User: A leucine on a target helix, ringed by binder side chains, marks this site on archaeal ribonuclease P protein component 2. The binder is a 92-residue minibinder.

Target: MKNLLPSLRESNRYVAFELISNNKIDSKEVEKGLEKEILGFFGALELAKSSFKLINFKKDKGIIKVNRKYLSKLKAALTLTNNINNKKIMIKSLATSGILKKAKSRL

Starting binder: MKIKEKLMKLFKKFPGSPVGDLLIDVAQGDEGVTEKRIKDAVEEFKKLSPKEQKEILEMMDLLLEFRPGMPPKAKKKMLEIKKLFKKYVKNN

Modelled complex:
């Protein structure tokens, strides 16, 4: 049996982003804060299906992994995320790619 | 608070559409916003109902209010797209 089109099943997308804030926010704060905001936008079932994961966060930049089917919802949730731990923030999208290495190159 | 809730409802109504995706990418400052994407979004906007067109224009206004720290280039692009959309607004 030949491989079916992987992109039609569990294809991942990687969003490179920059967090813009007047305050330093560490990786664990960012992960928990983003998950909280995305949970509020998606709901628990959709969040679980999305395979959301913060892969990397350094120097106010990072990579979010998500299933291709949830990319639009993720970007909407990121746009609505204006606060983490009562610190005002803004998330700027830098690039989106189906390949982790390519998204990392845009940091 | 009410702006975020209104945006949330509007975003859930238009996910994955050329118009909705374009506006979110512009608001995020994504430099991959091409003239072709804008043209495709305008063609979709023309096909929307008058109610949907008003909702898209409202979404743009709410994004500008909600993200005042939006990069100057992104803000300018959002306003340019709004002007293009307004040319095709239907009554009803």
């Amino acid at each position: 049996m030949k491989n079916l089109l992987p992109s039609l099943r569990e294809s991942n997308r990687y969003v490179a982003f920059e967090l813009i804030s007047n305050n330093k926010i560490d990786s664990k704060e960012v992960e928990k804060g983003l998950e909280k905001e995305i949970l509020g936008f998606f709901g628990a079932l959709e969040l679980a299906k999305s395979s959301f994961k913060l892969i990397n966060f350094k120097k106010d930049k990072g990579i979010i992994k998500v299933n291709r089917k949830y990319l639009s919802k993720l970007k909407a949730a990121l746009t609505l995320t204006n606060n983490i731990n009562n610190k005002k923030i803004m998330i700027k999208s830098l690039a989106t790619s189906g390949i982790l290495k390519k998204a990392k190159s845009r940091l | 608070m009410k702006i975020k809730e209104k945006l949330m409802k509007l975003f859930k109504k238009f996910p994955g559409s050329p118009v909705g995706d374009l506006l979110i990418d512009v608001a995020q400052g994504d430099e991959g916003v091409t003239e072709k994407r804008i043209k495709d979004a305008v063609e979709e906007f023309k096909k929307l109902s008058p109610k949907e067109q008003k909702e898209i224009l409202e979404m743009m206004d709410l994004l500008l209010e909600f993200r005042p720290g939006m990069p100057p280039k992104a803000k300018k692009k959002m306003l340019e797209i709004k002007k293009l959309f307004k040319k095709y607004v239907k009554n009803n």

How do they meet?

Expert: Every structure and binding verdict here comes from prediction, not measurement. Binder K4, L7, M8, F11 and F66 surround that leucine, target L80. Binder K4 and D25 form salt bridges with target E37 and K75 respectively, while binder Q28 and R67 hydrogen-bond to the target's backbone. Each mutant is made from, and compared with, the best design so far, the incumbent.

User: With M8->W, K12->R and D25->R, is binding tightened or loosened?

Expert: Loosened, by the look of the prediction, so the starting design stays. Binder W8 touches target F41 and L80 as methionine does, and R12 gains a hydrogen bond to the backbone of target F41. But R25 replaces the salt bridge to target K75 with a nearby like charge, a plausible source of repulsion.

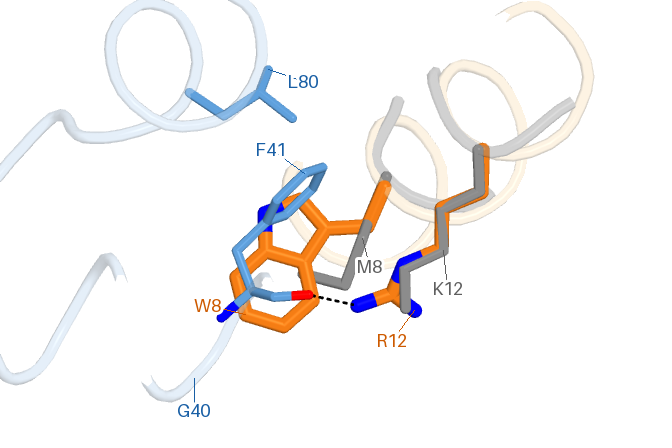
M8->W and K12->R near target G40, F41 and L80, with old side chains gray, new ones orange and target residues blue. In every panel, a dashed line is a polar contact in that particular model; only those that persist from model to model count as bonds in the text.

User: Is the interaction likely to be reinforced by M8->E, K47->E and G69->W?

Expert: Yes, reinforced in the prediction, and this mutant becomes the incumbent. The binder's loop glycine only grazes target M90, whereas tryptophan spreads across target I20, S21, N22, K88, I89 and M90. Binder E8 keeps methionine's partners, and position 47 makes no lasting contact. The broad ring probably helps by burying surface, though it is not tested alone.

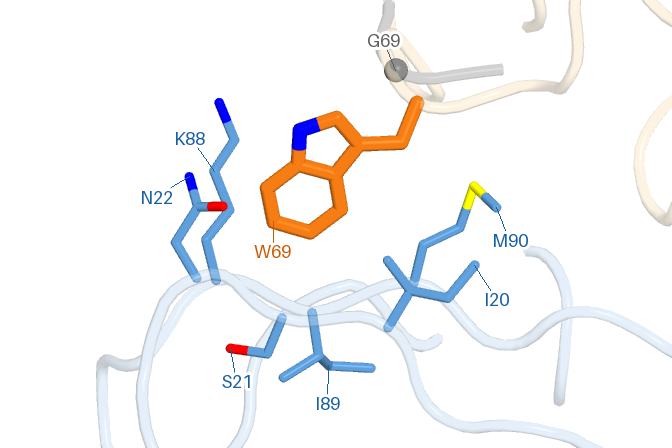
G69->W beside target I20, S21, N22, K88, I89 and M90.

User: Evaluate K4->Y: better binder, worse binder, or equivalent?

Expert: A worse binder, as modelled, so K4 stays. Tyrosine on the first helix still rests on target L80, but gives up lysine's hydrogen bond to that backbone and its salt bridge to target E37. A flexible, positive side chain seems to suit this spot.

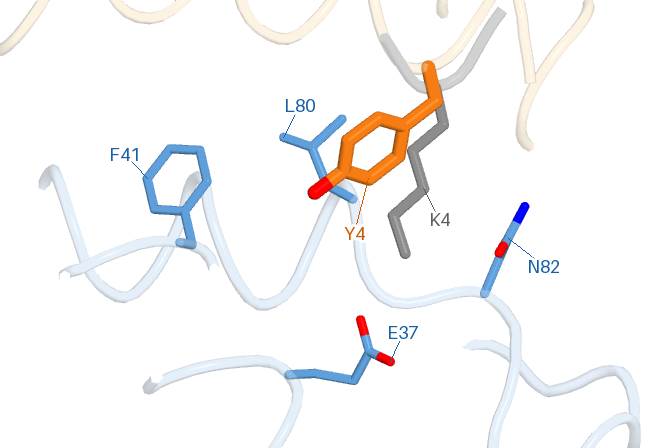
K4->Y beside target E37 and L80.

User: Characterise the effect of E8->Y, F11->H and R67->Y on binding.

Expert: Very unfavourable: predicted binding suffers greatly, and the incumbent stands. In the incumbent, F11 covers target A76, T79 and L80, and R67 hydrogen-bonds to the backbone of target T79 and I91. The mutant cannot be placed reliably on the target, so contacts cannot show which substitution is responsible.

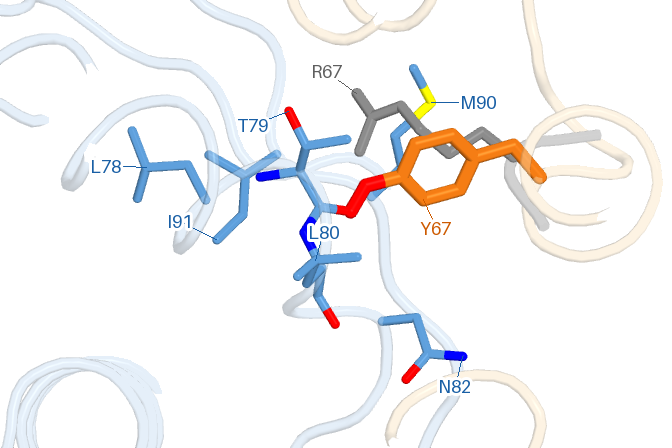
R67->Y with target T79, M90 and I91.

User: Do I24->L and Q28->N tighten or loosen binding?

Expert: They are predicted to loosen it, and neither is kept. On the binder's second helix, L24 retains target K75 and A76 and adds T79. The shorter N28 still hydrogen-bonds to target T79, but loses glutamine's side-chain bonds to I91 and S93. Losing reach here without new packing may be the cost.

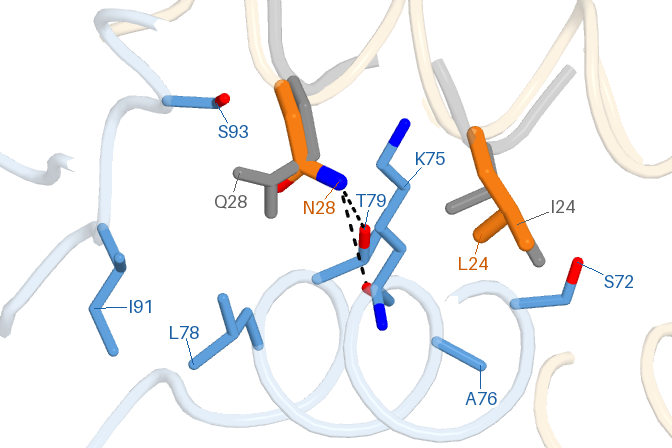
I24->L and Q28->N near target K75, T79, I91 and S93.

User: Are K4->G and E8->Q likely to reinforce the interaction?

Expert: No, they are expected to undermine it, and both are dropped. Binder Q8 keeps glutamate's packing partners, but glycine has no side chain to reach target E37 or L80. That fits the earlier sign that the lysine matters.

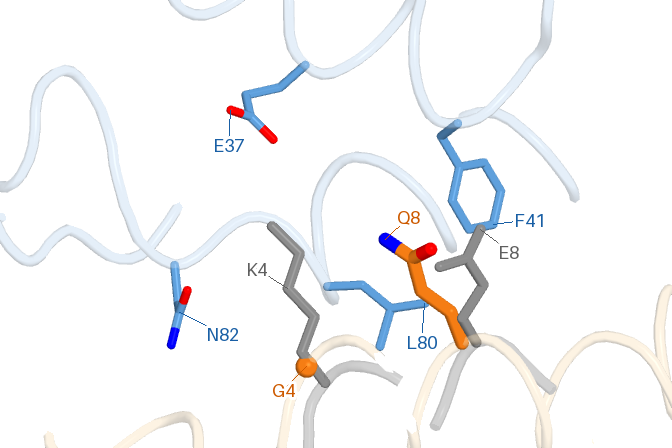
K4->G and E8->Q near target E37, F41 and L80.

User: Do P15->V and D21->N make a better, worse or equivalent binder?

Expert: A far better one in the prediction, and the new incumbent. Valine in the binder's loop settles against target S72, where proline makes no lasting contact. Binder N21 hydrogen-bonds to that serine just as aspartate does, and binder F11 now reaches target F41. Added packing or a less constrained loop could explain the gain.

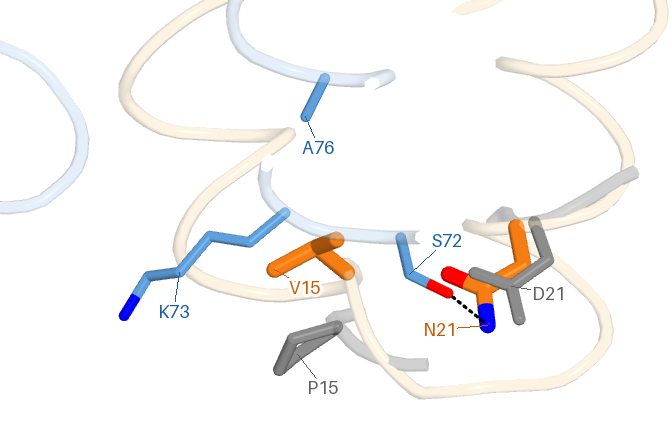
P15->V and D21->N near target S72, K73 and A76.

User: What is the effect of F11->Y, D25->Q and L63->V?

Expert: Strongly unfavourable for computed binding, so none is retained. Binder Y11 holds target L80 but loses F41, A76 and T79, perhaps because its hydroxyl fits poorly in this largely nonpolar patch. Binder Q25 loses the bridge to target K75, and V63 loses a faint touch on target T79, so the blame may be shared.

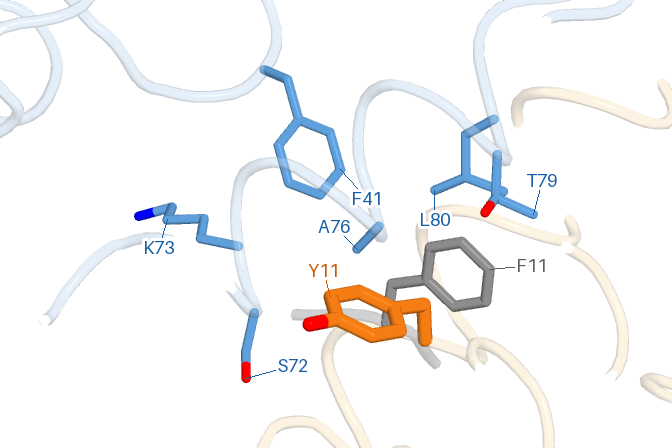
F11->Y with target F41, A76, T79 and L80.

User: With V15->F, D25->A and F66->T, is binding tightened or loosened?

Expert: Greatly loosened, going by the model, and the incumbent holds. Binder F15 adds target K73 to its contact with S72, but A25 cannot pair with target K75, and the small T66 keeps target N82 while losing L80. Binder N21 also loses its bond to target S72, possibly disturbed by the new ring.

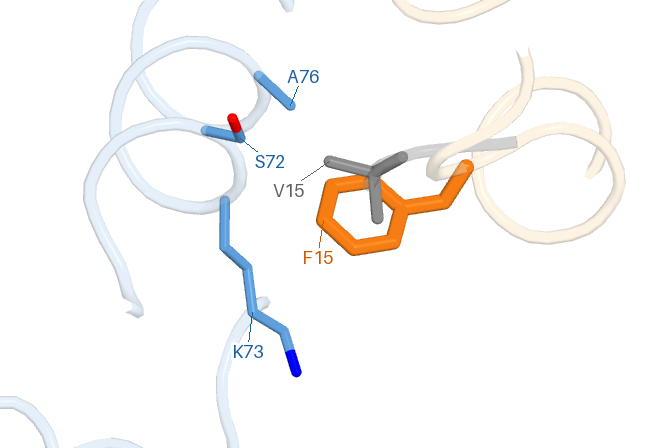
V15->F beside target S72, K73 and A76.

User: Should E8->W and N21->Y reinforce the interaction?

Expert: No, the prediction has it badly undermined, and both are discarded. Binder W8 adds target K73, A76 and A77, but binder F11 loses target F41 and T79, which suggests crowding. Binder Y21 leans on target S72 without asparagine's hydrogen bond. Touching more surface need not mean fitting better.

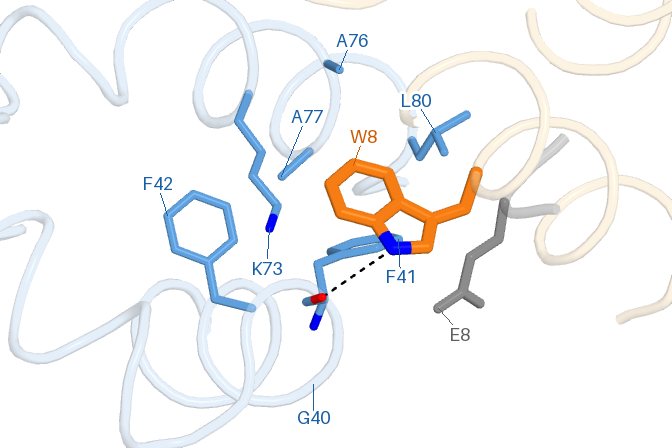
E8->W among target F41, K73, A76, A77 and L80.

User: Evaluate E8->I with W69->V: better, worse or equivalent?

Expert: A worse predicted binder, leaving the incumbent in place. Binder I8 keeps target F41 and L80, while V69 reaches only M90 of the target patch that tryptophan covers. This supports the inference that a large ring is useful there.

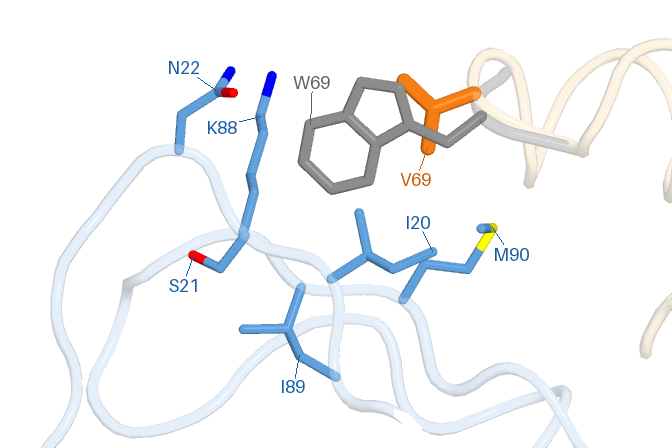
W69->V beside target I20, K88, I89 and M90.

User: Characterise the effect of I24->G and L63->M.

Expert: Very unfavourable: modelled binding falls sharply, and neither carries forward. Binder I24 lies against target K75 and A76, whereas glycine only skims the surface and may also destabilise the second helix. Binder M63 finds no lasting contact to compensate.

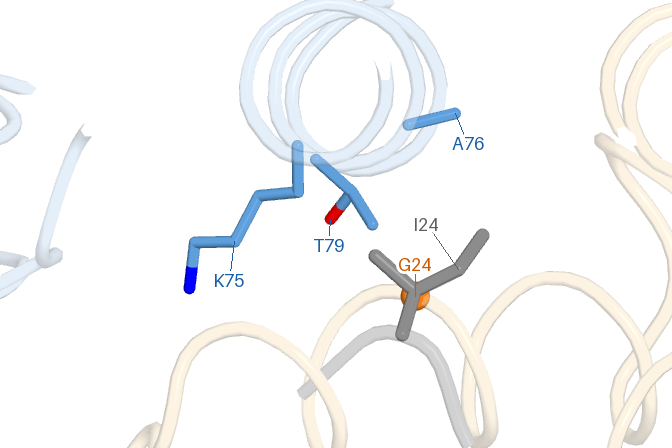
I24->G near target K75, A76 and T79.

User: Does N21->D tighten or loosen binding?

Expert: Seemingly neither, in the prediction, so N21 stays. Both side chains hydrogen-bond to target S72. Since this reverses half of the earlier pair, P15->V appears to account for that large gain.

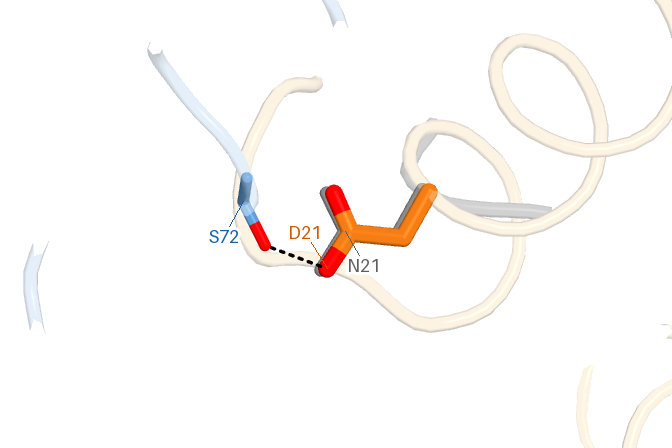
N21->D beside target S72.

User: Is the interaction likely to be reinforced by D25->N and E31->Q?

Expert: No, it is predicted to stay about as it is, and the incumbent remains. Binder N25 trades the salt bridge with target K75 for a hydrogen bond, while Q31 loses the bridge to target R106 and only brushes it. Neither charge seems essential, at least while target K75 keeps a polar partner.

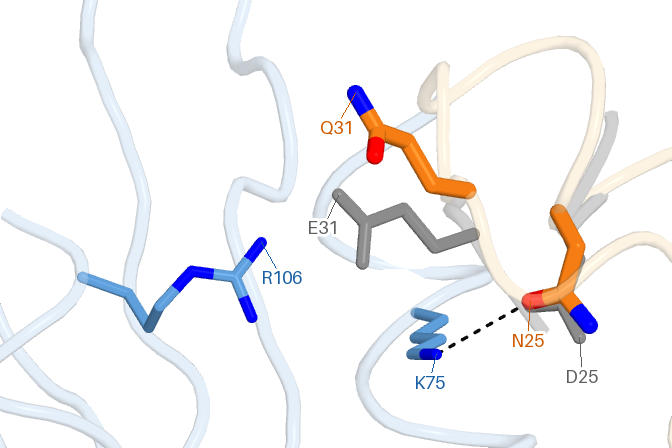
D25->N and E31->Q near target K75 and R106.

User: Does Q28->E give a better, worse or equivalent binder?

Expert: A far worse one, as computed, so it is rejected. Glutamate keeps the hydrogen bond to target T79 but, lacking glutamine's amide, cannot donate to the backbone of target I91 and S93. A partly buried negative charge near backbone carbonyls is probably costly.

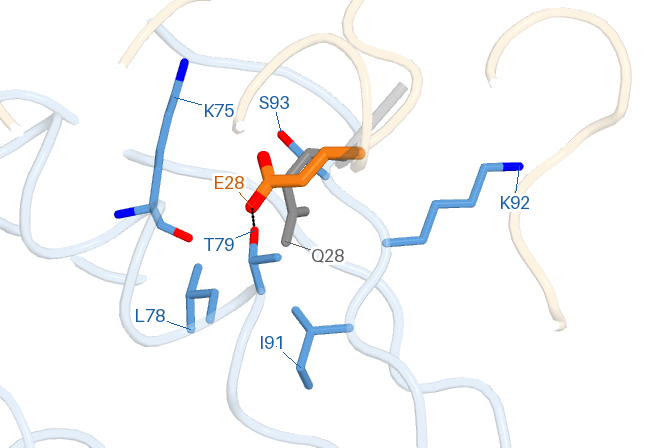
Q28->E among target T79, I91 and S93.

User: How does Q28->L affect binding?

Expert: Favourably: predicted binding improves, and this mutant becomes the incumbent. Leucine gives up glutamine's side-chain hydrogen bonds but nestles against target K75, L78, T79 and S93, and its backbone bonds to that of S93. Binder D30 also gains a hydrogen bond to that serine. The pocket apparently rewards nonpolar filling over the polar bonds it replaces.

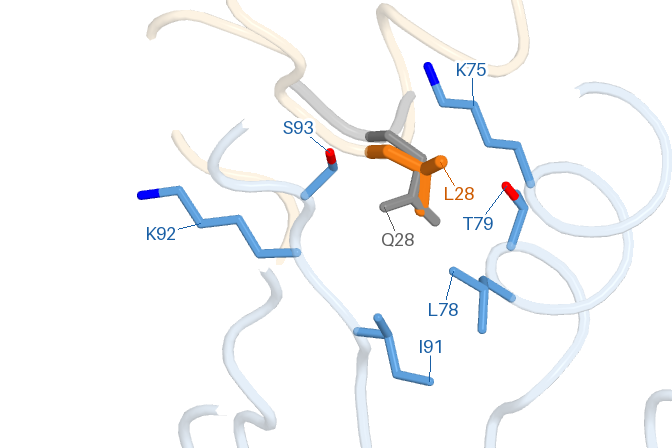
Q28->L among target K75, L78, T79 and S93.

User: Which design is best overall, and what does this target want?

Expert: The best carries M8->E, P15->V, D21->N, Q28->L, K47->E and G69->W, and is predicted to bind far better than the start.

Final binder: MKIKEKLEKLFKKFVGSPVGNLLIDVALGDEGVTEKRIKDAVEEFKELSPKEQKEILEMMDLLLEFRPWMPPKAKKKMLEIKKLFKKYVKNN

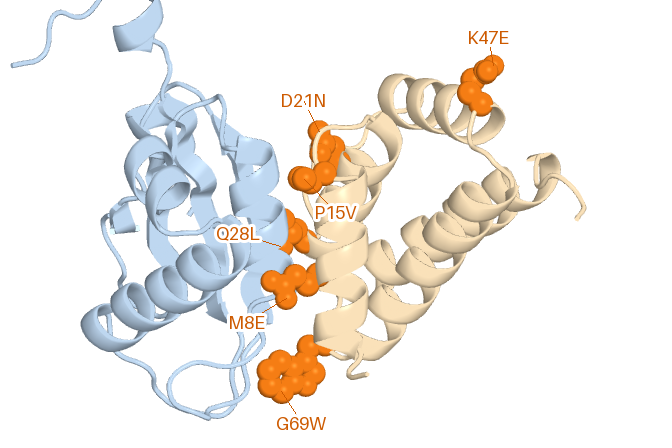
The whole final complex, with the target pale blue, the binder pale orange and side chains that differ from the start as orange spheres.

The predictions favour well-fitted nonpolar side chains on the binder: leucine at 28 against target L78 and T79, valine at 15 against target S72, and probably tryptophan at 69 over target I20, I89 and M90. They also favour lysine at 4 opposite target E37.

Less directly, the combined substitutions argue for keeping binder F11 and F66 around target L80, I24 against target A76, and R67 along the target's backbone. Binder positions 21 and 25 appear to accept either aspartate or asparagine.

Avoid a negative charge at binder position 28 and, more tentatively, a positive charge at 25, polar rings at 11, tryptophan at 8, and small residues at 4, 24, 66 or 69.